# Editing a minibinder against a Desulfacinum hydrothermale surface antigen

Our target was a surface antigen from Desulfacinum hydrothermale, possibly a single domain of it. The site lay mostly on beta strands, where a patch rich in arginine and lysine adjoined a more hydrophobic stretch near the C terminus.

The target sequence: MAHVTVEPQFKYVTKGKDGNSNESRPRISLELDDKAGPFKIAVRNRFEYRMKEHKDAYWRYRARAKVKFPKVARVTPFLYEEVFYEFGDKDELDGNEAGVGAGIRLGNRLALDVDLRCRHSKHGGRWGTGDIHLLTVLKYDF

The starting binder, 63 residues long: MKLTIYLQSLIIFSDDEPPDEEAIDRALDAADDQSDDPDDYVIDVDRDGPGTATVAVVYAERR

In silico complex, binder last:
């Protein structure tokens, strides 16, 4: 059975080094979750209003599809893709991001997510060279 | 009530060395995506070589 989640959020990003811009980002997300056989699928729609210091504010839409594979031992692999669309003076596709990763259970209260992502962005009407991001998230449940 | 604490780190590999503010913004979108972010996060960005960012995020997941 499909599940629907709606989340309004306010996010504030504080950059600790001089010369970087702070950002306020109110947003709302709508996520649909379901199963497709042994796989778990989630589609998330997110609308953000980006308010960076010293820049004009603008709306951005993000859509992400994520697939979690069946767990093998302590490891749950996943993959996903997210697209970014920018509104305002230009109505255009801003970029896309694809990634692969795994959730790893380290203990009864401890889990680790490892995630490798490739981001391609459109700038001035041209697609740029992709960025590679390596993310790790350590989770502890009390 | 269930409390989950998340600690997150991020490494940026960019063609620009050091990464500029736009490259950092793109990486923050990735960090932002990891979970339902509850609050702000603080970035310590090292721009002296290949791009590196350390993001520490601590939040509670409400039940």
């Amino acid at each position: 059975m499909a599940h629907v989640t709606v989340e309004p959020q306010f996010k504030y990003v504080t950059k600790g080094k001089d010369g970087n811009s702070n950002e306020s980002r109110p947003r709302i997300s709508l996520e649909l979750d379901d199963k497709a056989g042994p796989f778990k699928i989630a589609v998330r729609n997110r609308f953000e209003y980006r308010m960076k210091e010293h820049k004009d504010a603008y709306w951005r839409y993000r859509a992400r599809a994520k697939v979690k594979f069946p767990k093998v031992a302590r490891v749950t692999p996943f993959l996903y893709e997210e697209v970014f669309y920018e509104f305002g003076d230009k109505d255009e596709l801003d970029g896309n991001e694809a990634g692969v990763g795994a959730g790893i259970r380290l203990g009864n209260r401890l889990a680790l997510d490892v995630d490798l992502r490739c981001r391609h962005s459109k700038h001035g009407g041209r697609w740029g060279t992709g960025d590679i991001h390596l993310l790790t998230v350590l989770k502890y449940d009390f | 009530m269930k409390l989950t604490i998340y600690l997150q780190s991020l490494i940026i590999f960019s063609d620009d060395e050091p990464p500029d503010e736009e490259a950092i913004d793109r990486a923050l979108d990735a960090a932002d995506d990891q979970s339902d972010d509850p609050d702000d996060y603080v970035i310590d960005v090292d721009r002296d070589g290949p791009g590196t960012a350390t993001v520490a995020v601590v939040y509670a997941e409400r039940r």

The binder's first strand paired with the target's last, and its helix lay across the charged patch. Each round edited the best design so far, which we will call the reference. All structures and effects here came from a prediction model, so real binding may differ.

## Tyrosine 6 to phenylalanine and phenylalanine 13 to threonine

We began with two edits in the binder's first strand. Tyr6 had rested on the target's Val137 and Lys139, while Phe13 had packed against the target's Ile132 and paired with its backbone.

Predicted affinity increased, and this became the reference. Phe6 lay against target residues Leu135, Thr136 and Val137, and Thr13 only grazed Gly130 and Asp131. The start of the strand also slid two residues along its partner. Losing a hydroxyl may have suited the hydrophobic surface, but neither edit was tested alone.

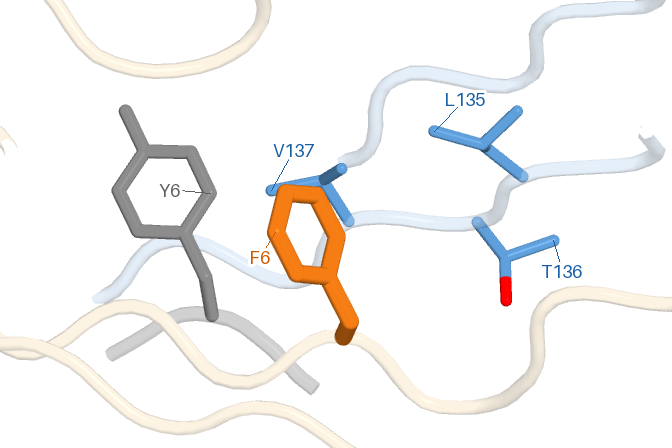
Tyrosine 6 to phenylalanine, old binder overlaid on the new pose, with the old side chain gray, the new one orange, and target Leu135, Thr136 and Val137 blue. The close-ups each come from a single predicted structure, whose polar contacts are dashed; the description keeps to bonds found in a majority of the models.

## Isoleucine 5 to valine

In the same strand, the binder's Ile5 had made a backbone hydrogen bond to the target's Leu138. Shortening it to valine was predicted to be neutral, and the reference stood. Val5 kept the bond, probably because both branched side chains suit a strand.

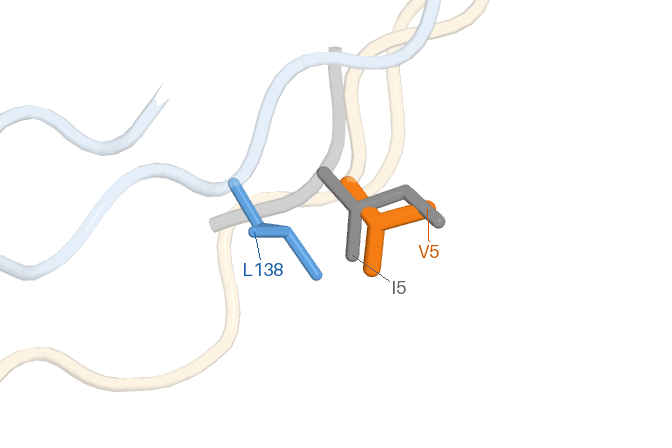
Isoleucine 5 to valine, beside target Leu138.

## Glutamine 34 to histidine

On the binder's helix, Gln34 had hydrogen bonded to the target's Asp115 and touched Val137. With histidine there, predicted affinity held steady, and the edit was set aside. The ring kept both contacts and added a hydrogen bond to the target's Asp113, so an extra bond did not guarantee a gain.

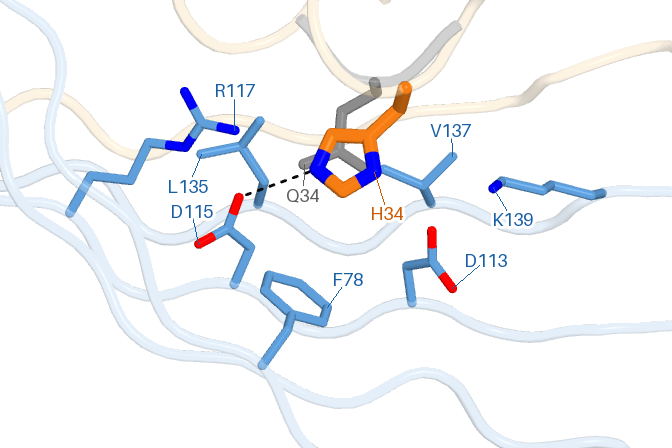
Glutamine 34 to histidine, with target residues including Asp113, Asp115 and Val137.

## Arginine 26 to lysine

The binder's Arg26, also helical, had formed a salt bridge with the target's Asp131 and lain against Arg119. Lysine made predicted affinity fall sharply. No reliable pose emerged, so the new contacts were unknown. Since the charge was preserved, arginine's reach or its flat guanidinium group may have mattered.

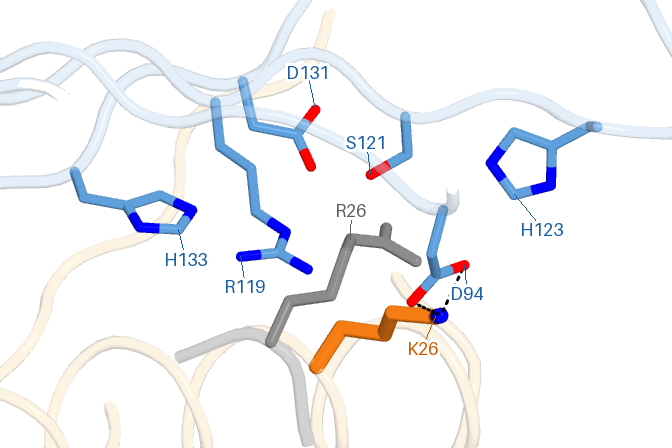
Arginine 26 to lysine, with target residues including Arg119, Asp131 and His133.

## Glutamate 21 to lysine

Early in the helix, the binder's Glu21 had a salt bridge to the target's Lys15, touched Asn20 and hydrogen bonded to Ser21. Reversing its charge was predicted to be deleterious. The model could not place this binder with confidence, though repulsion from the target's Lys15 was a plausible cause.

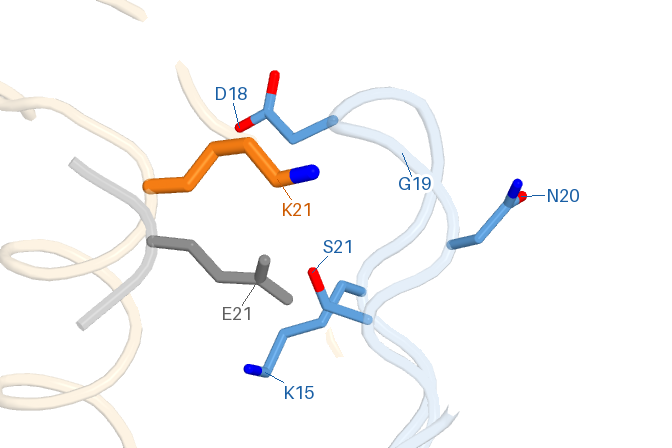
Glutamate 21 to lysine, with target residues including Lys15, Asn20 and Ser21.

## Alanine 27 to isoleucine

The binder's Ala27 had sat on the helix against the target's His133. When it became isoleucine, predicted affinity decreased greatly, and we kept the reference. The pose was too uncertain to read, but a larger side chain may simply have lacked room.

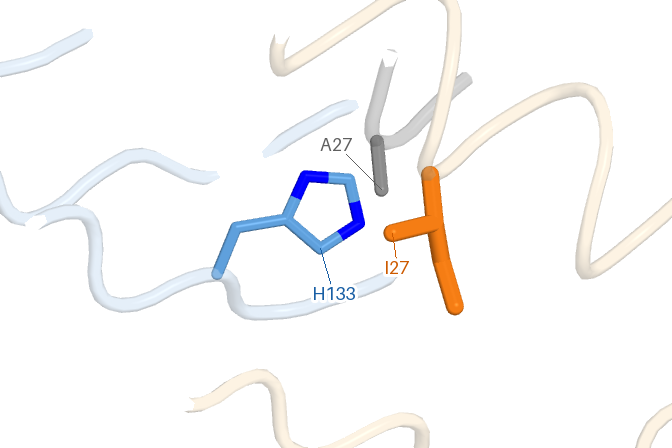
Alanine 27 to isoleucine, beside target His133.

## Glutamine 34 to histidine and aspartate 39 to asparagine

This round combined a helix edit with a loop edit. The binder's Gln34 had contacted the target's Asp115 and Val137, and its Asp39 had brushed the target's Phe10, Lys11 and Tyr12.

Predicted affinity was essentially unchanged, and neither edit was kept. His34 again reached both target aspartates, while Asn39 had no lasting contact. The loop's charge apparently contributed little there.

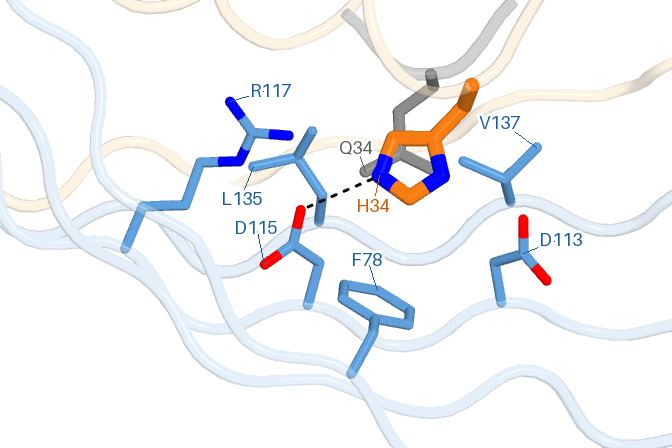
Glutamine 34 to histidine, with target residues including Asp113, Asp115, Leu135 and Val137.

## Isoleucine 5 to valine and serine 9 to isoleucine

Back in the first strand, the binder's Ile5 had paired with the target's Leu138, and Ser9 had scarcely reached the target's Leu134 and Leu135.

Predicted affinity rose, and both edits entered the reference. Ile9 packed against the target's His133 and Leu135, Val5 met Lys139, and the strand pairing shifted again. Because valine alone had been neutral, the likelier source was Ile9 covering hydrophobic surface, although the two could have cooperated.

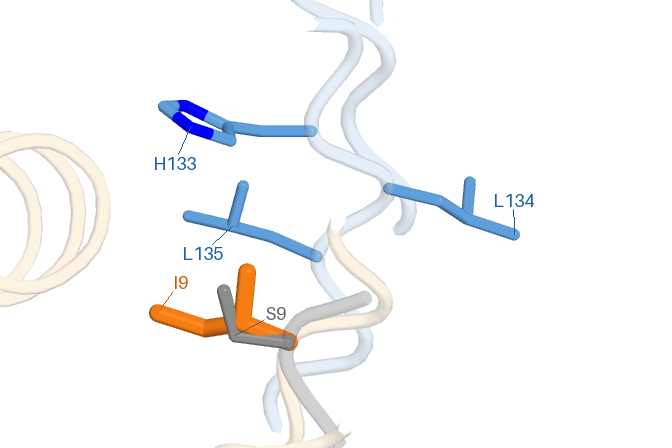
Serine 9 to isoleucine, with target His133, Leu134 and Leu135.

## Isoleucine 9 to leucine

Next, the binder's Ile9, lying against the target's His133 and Leu135, became its isomer leucine. Predicted affinity fell, so isoleucine stayed. Leu9 touched the same partners, leaving the contacts no help as an explanation. Isoleucine's branching next to the backbone may have supported the strand better.

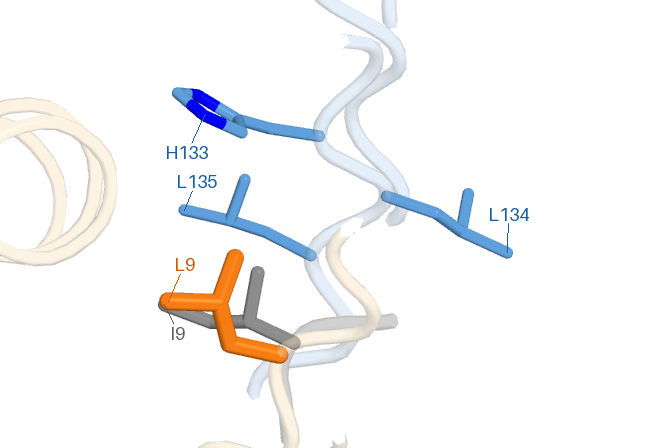
Isoleucine 9 to leucine, with target His133, Leu134 and Leu135.

## Glutamate 21 to tyrosine and aspartate 32 to glutamate

Both edits were on the binder's helix. Glu21 had hydrogen bonded to the backbone of the target's Ser21, and Asp32 had formed salt bridges with the target's Lys11, Arg25, Arg27, Arg46 and Arg62.

The pair was predicted to be deleterious and was dropped. Tyr21 leaned on the target's Asn20 without the old hydrogen bond. Glu32 held the arginines but lost the bridge to Lys11, and the binder's Asp40 lost its backbone bonds to the target. Either edit could have been responsible.

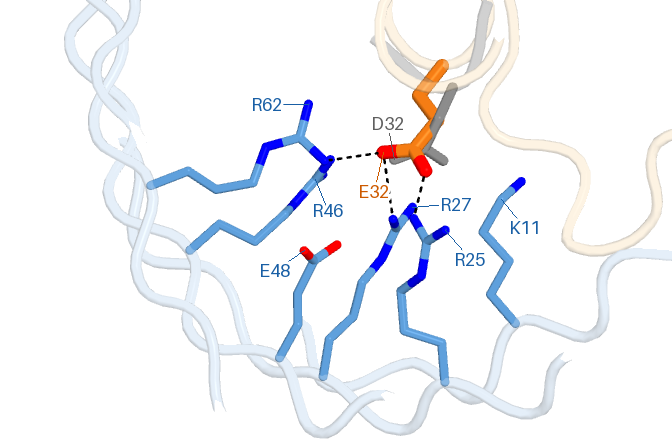
Aspartate 32 to glutamate, among target Lys11, Arg25, Arg27, Arg46, Glu48 and Arg62.

## Lysine 2 to arginine

At the start of the binder's strand, Lys2 had paired with the backbone of the target's Phe142 and packed against that residue. Arginine brought a decrease in predicted affinity and was not kept. The backbone bond survived but the packing did not, suggesting that lysine fitted there better.

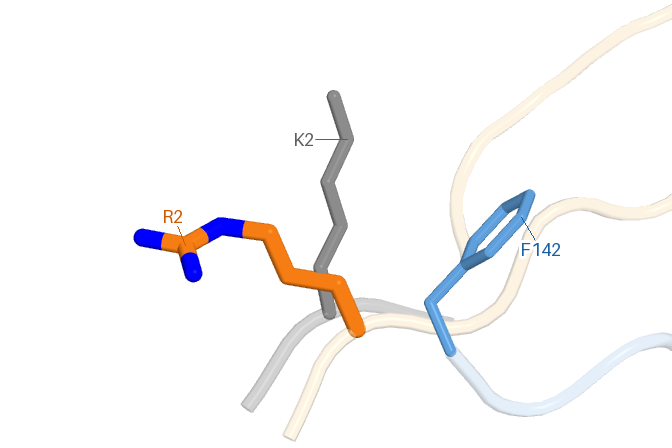
Lysine 2 to arginine, beside target Phe142.

## Aspartate 36 to glutamine

In the loop after the helix, the binder's Asp36 had only skimmed the target's Gln9. Glutamine was predicted to be neutral, leaving the reference in place. Gln36 made a hydrogen bond to Gln9 involving the backbone, but such a peripheral bond probably added little.

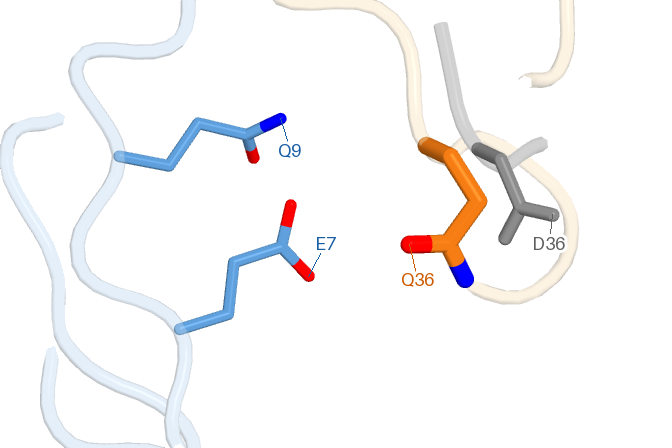
Aspartate 36 to glutamine, with target Glu7 and Gln9.

## Alanine 27 to leucine

The binder's Ala27, the helix residue against the target's His133, now became leucine. Predicted affinity fell steeply, and alanine remained. Leu27 still touched His133, while the binder's strand changed its pairing. Isoleucine had fared similarly, so bulk seemed a likelier problem than any particular branching.

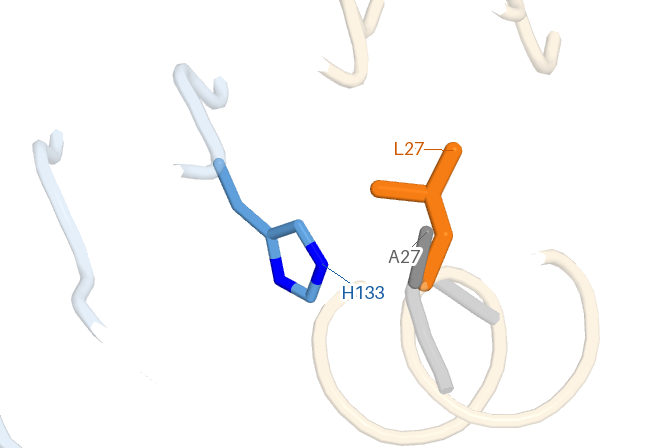
Alanine 27 to leucine, beside target His133.

## Aspartate 29 to glutamine

In mid-helix, the binder's Asp29 had made salt bridges with the target's Arg25, Arg60 and Arg119, with further contacts to Arg62 and Phe84.

Glutamine was predicted to be strongly deleterious and was discarded. The pose moved, and Gln29 made only glancing contact with the target's Arg50, Arg60 and Arg119. A neutral amide cannot balance clustered positive charges, so the helix had probably lost an anchor.

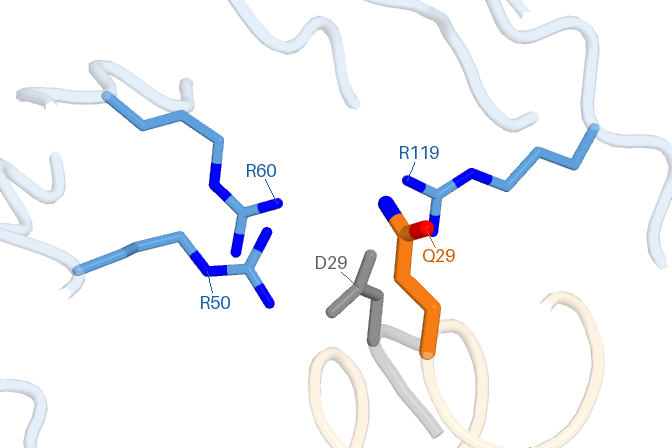
Aspartate 29 to glutamine, old binder overlaid on the new pose, with target Arg50, Arg60 and Arg119.

## Aspartate 25 to histidine and aspartate 33 to asparagine

These two acids lay along the binder's helix. Asp25 had bridged to the target's Lys15 and Lys52, and Asp33 to its Arg44, Arg64 and Arg117, close to the like-charged Glu82.

Predicted affinity decreased sharply, and the reference stood. His25 hydrogen bonded to the target's Ser21 and Glu23, and Asn33 to its Arg44 and Glu82. Those bonds apparently could not replace the salt bridges, though we could not divide the loss between the edits.

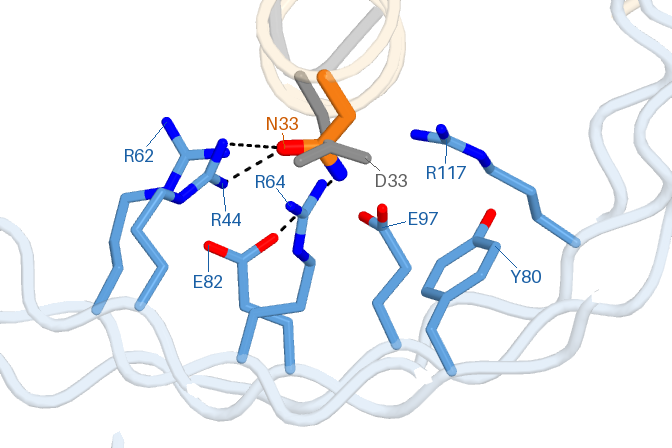
Aspartate 33 to asparagine, with target residues including Arg44, Arg64, Glu82 and Arg117.

## Aspartate 39 to leucine

The binder's loop residue Asp39 had been in faint contact with the target's Tyr12. Leucine left predicted affinity about level and was not adopted. Leu39 did pack against Tyr12, but the helix lost a hydrogen bond and a salt bridge, perhaps offsetting any benefit.

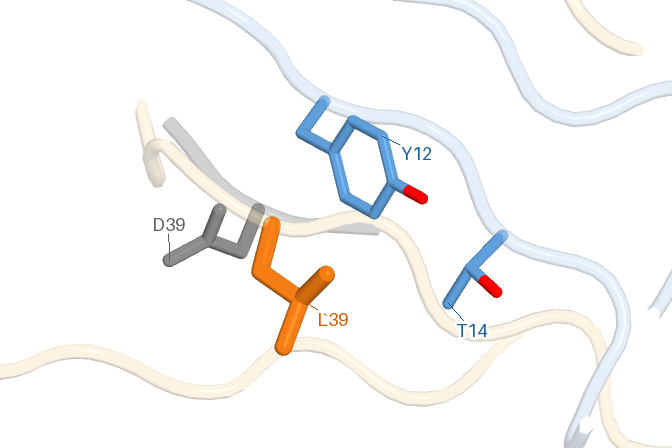
Aspartate 39 to leucine, with target Tyr12 and Thr14.

## Glutamine 34 to histidine, alongside Val5 and Ile9

In the current reference, the binder's Gln34 had hydrogen bonded to the target's Asp115 and touched Leu135 and Val137. With histidine, predicted affinity increased, and the edit was carried forward.

His34 bonded to the target's Asp113 and Asp115 and rested on Val137, as it had in both neutral rounds. Those contacts alone could not explain the difference. Its value may have depended on the altered strand.

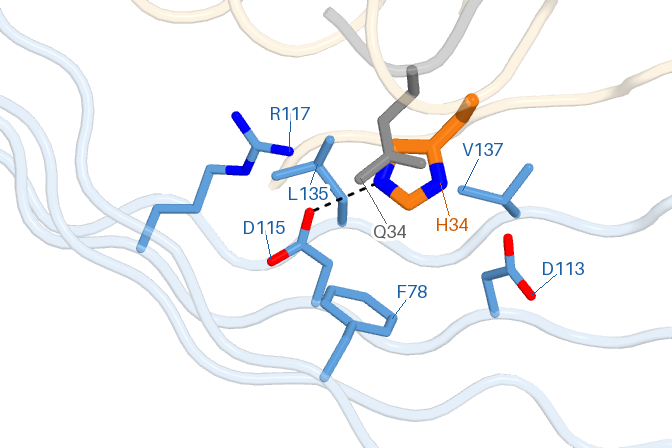
Glutamine 34 to histidine, with target residues including Asp113, Asp115 and Val137.

## Glutamate 17 to proline

The binder's Glu17 lay in the loop between first strand and helix, with no persistent target contact. On changing it to proline, predicted affinity rose greatly, giving a new reference.

Pro17 had no persistent contact either, but the pose shifted. The strand regained its original pairing, with the binder's Leu3 opposite the target's Phe142. That pairing had also appeared with glutamine at position 29, so it was not sufficient by itself. Proline may have stiffened the loop and helped strand and helix sit down together.

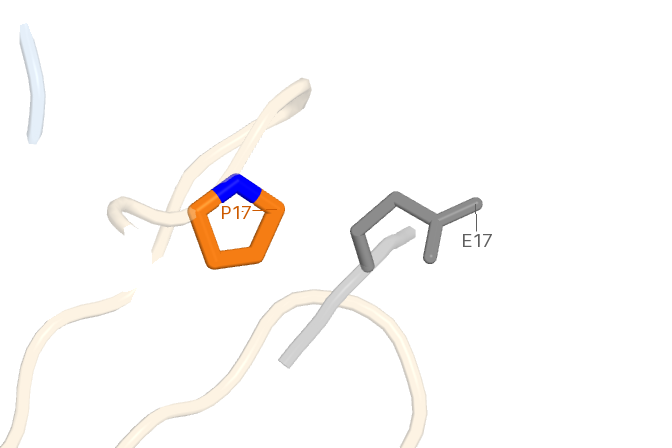
Glutamate 17 to proline, old binder overlaid on the new pose, with no target residue near enough to draw.

## The resulting design

That design was the best overall. It carried Val5, Phe6, Ile9, Thr13, Pro17 and His34, with a confidently modelled interface and a predicted affinity far above the start.

Its sequence: MKLTVFLQILIITSDDPPPDEEAIDRALDAADDHSDDPDDYVIDVDRDGPGTATVAVVYAERR

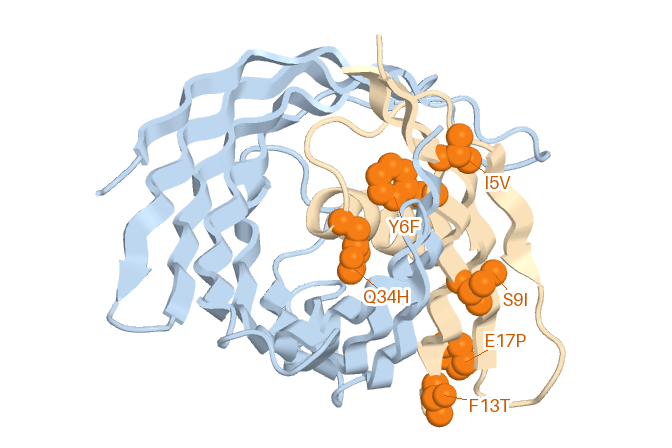
The final complex, with the target pale blue, the binder pale orange and the side chains that differ from the start as orange spheres.

## What this target wants from a binder

The predictions favored a largely hydrophobic strand, binder residues 3 to 13, paired along the target from Phe142 to Ile132. Isoleucine was preferred to leucine at binder position 9, and lysine to arginine at 2. Phe6 and Thr13 were supported only as a pair.

On the helix, they favored acids facing the target's arginines and lysines. The clearest case was the binder's Asp29, followed by Glu21, while Asp25, Asp32 and Asp33 were tested only in combinations. They also favored arginine at binder position 26 for the target's Asp131, a small alanine at 27 and, with the edited strand, histidine at 34 for the target's Asp113 and Asp115.

Among the binder's loops, positions 36 and 39 tolerated the changes tried, and proline was strongly favored at 17. The edits to avoid, by these predictions, were neutralizing or reversing the helix's anchoring acids, trading Arg26 for lysine, and adding bulk at position 27.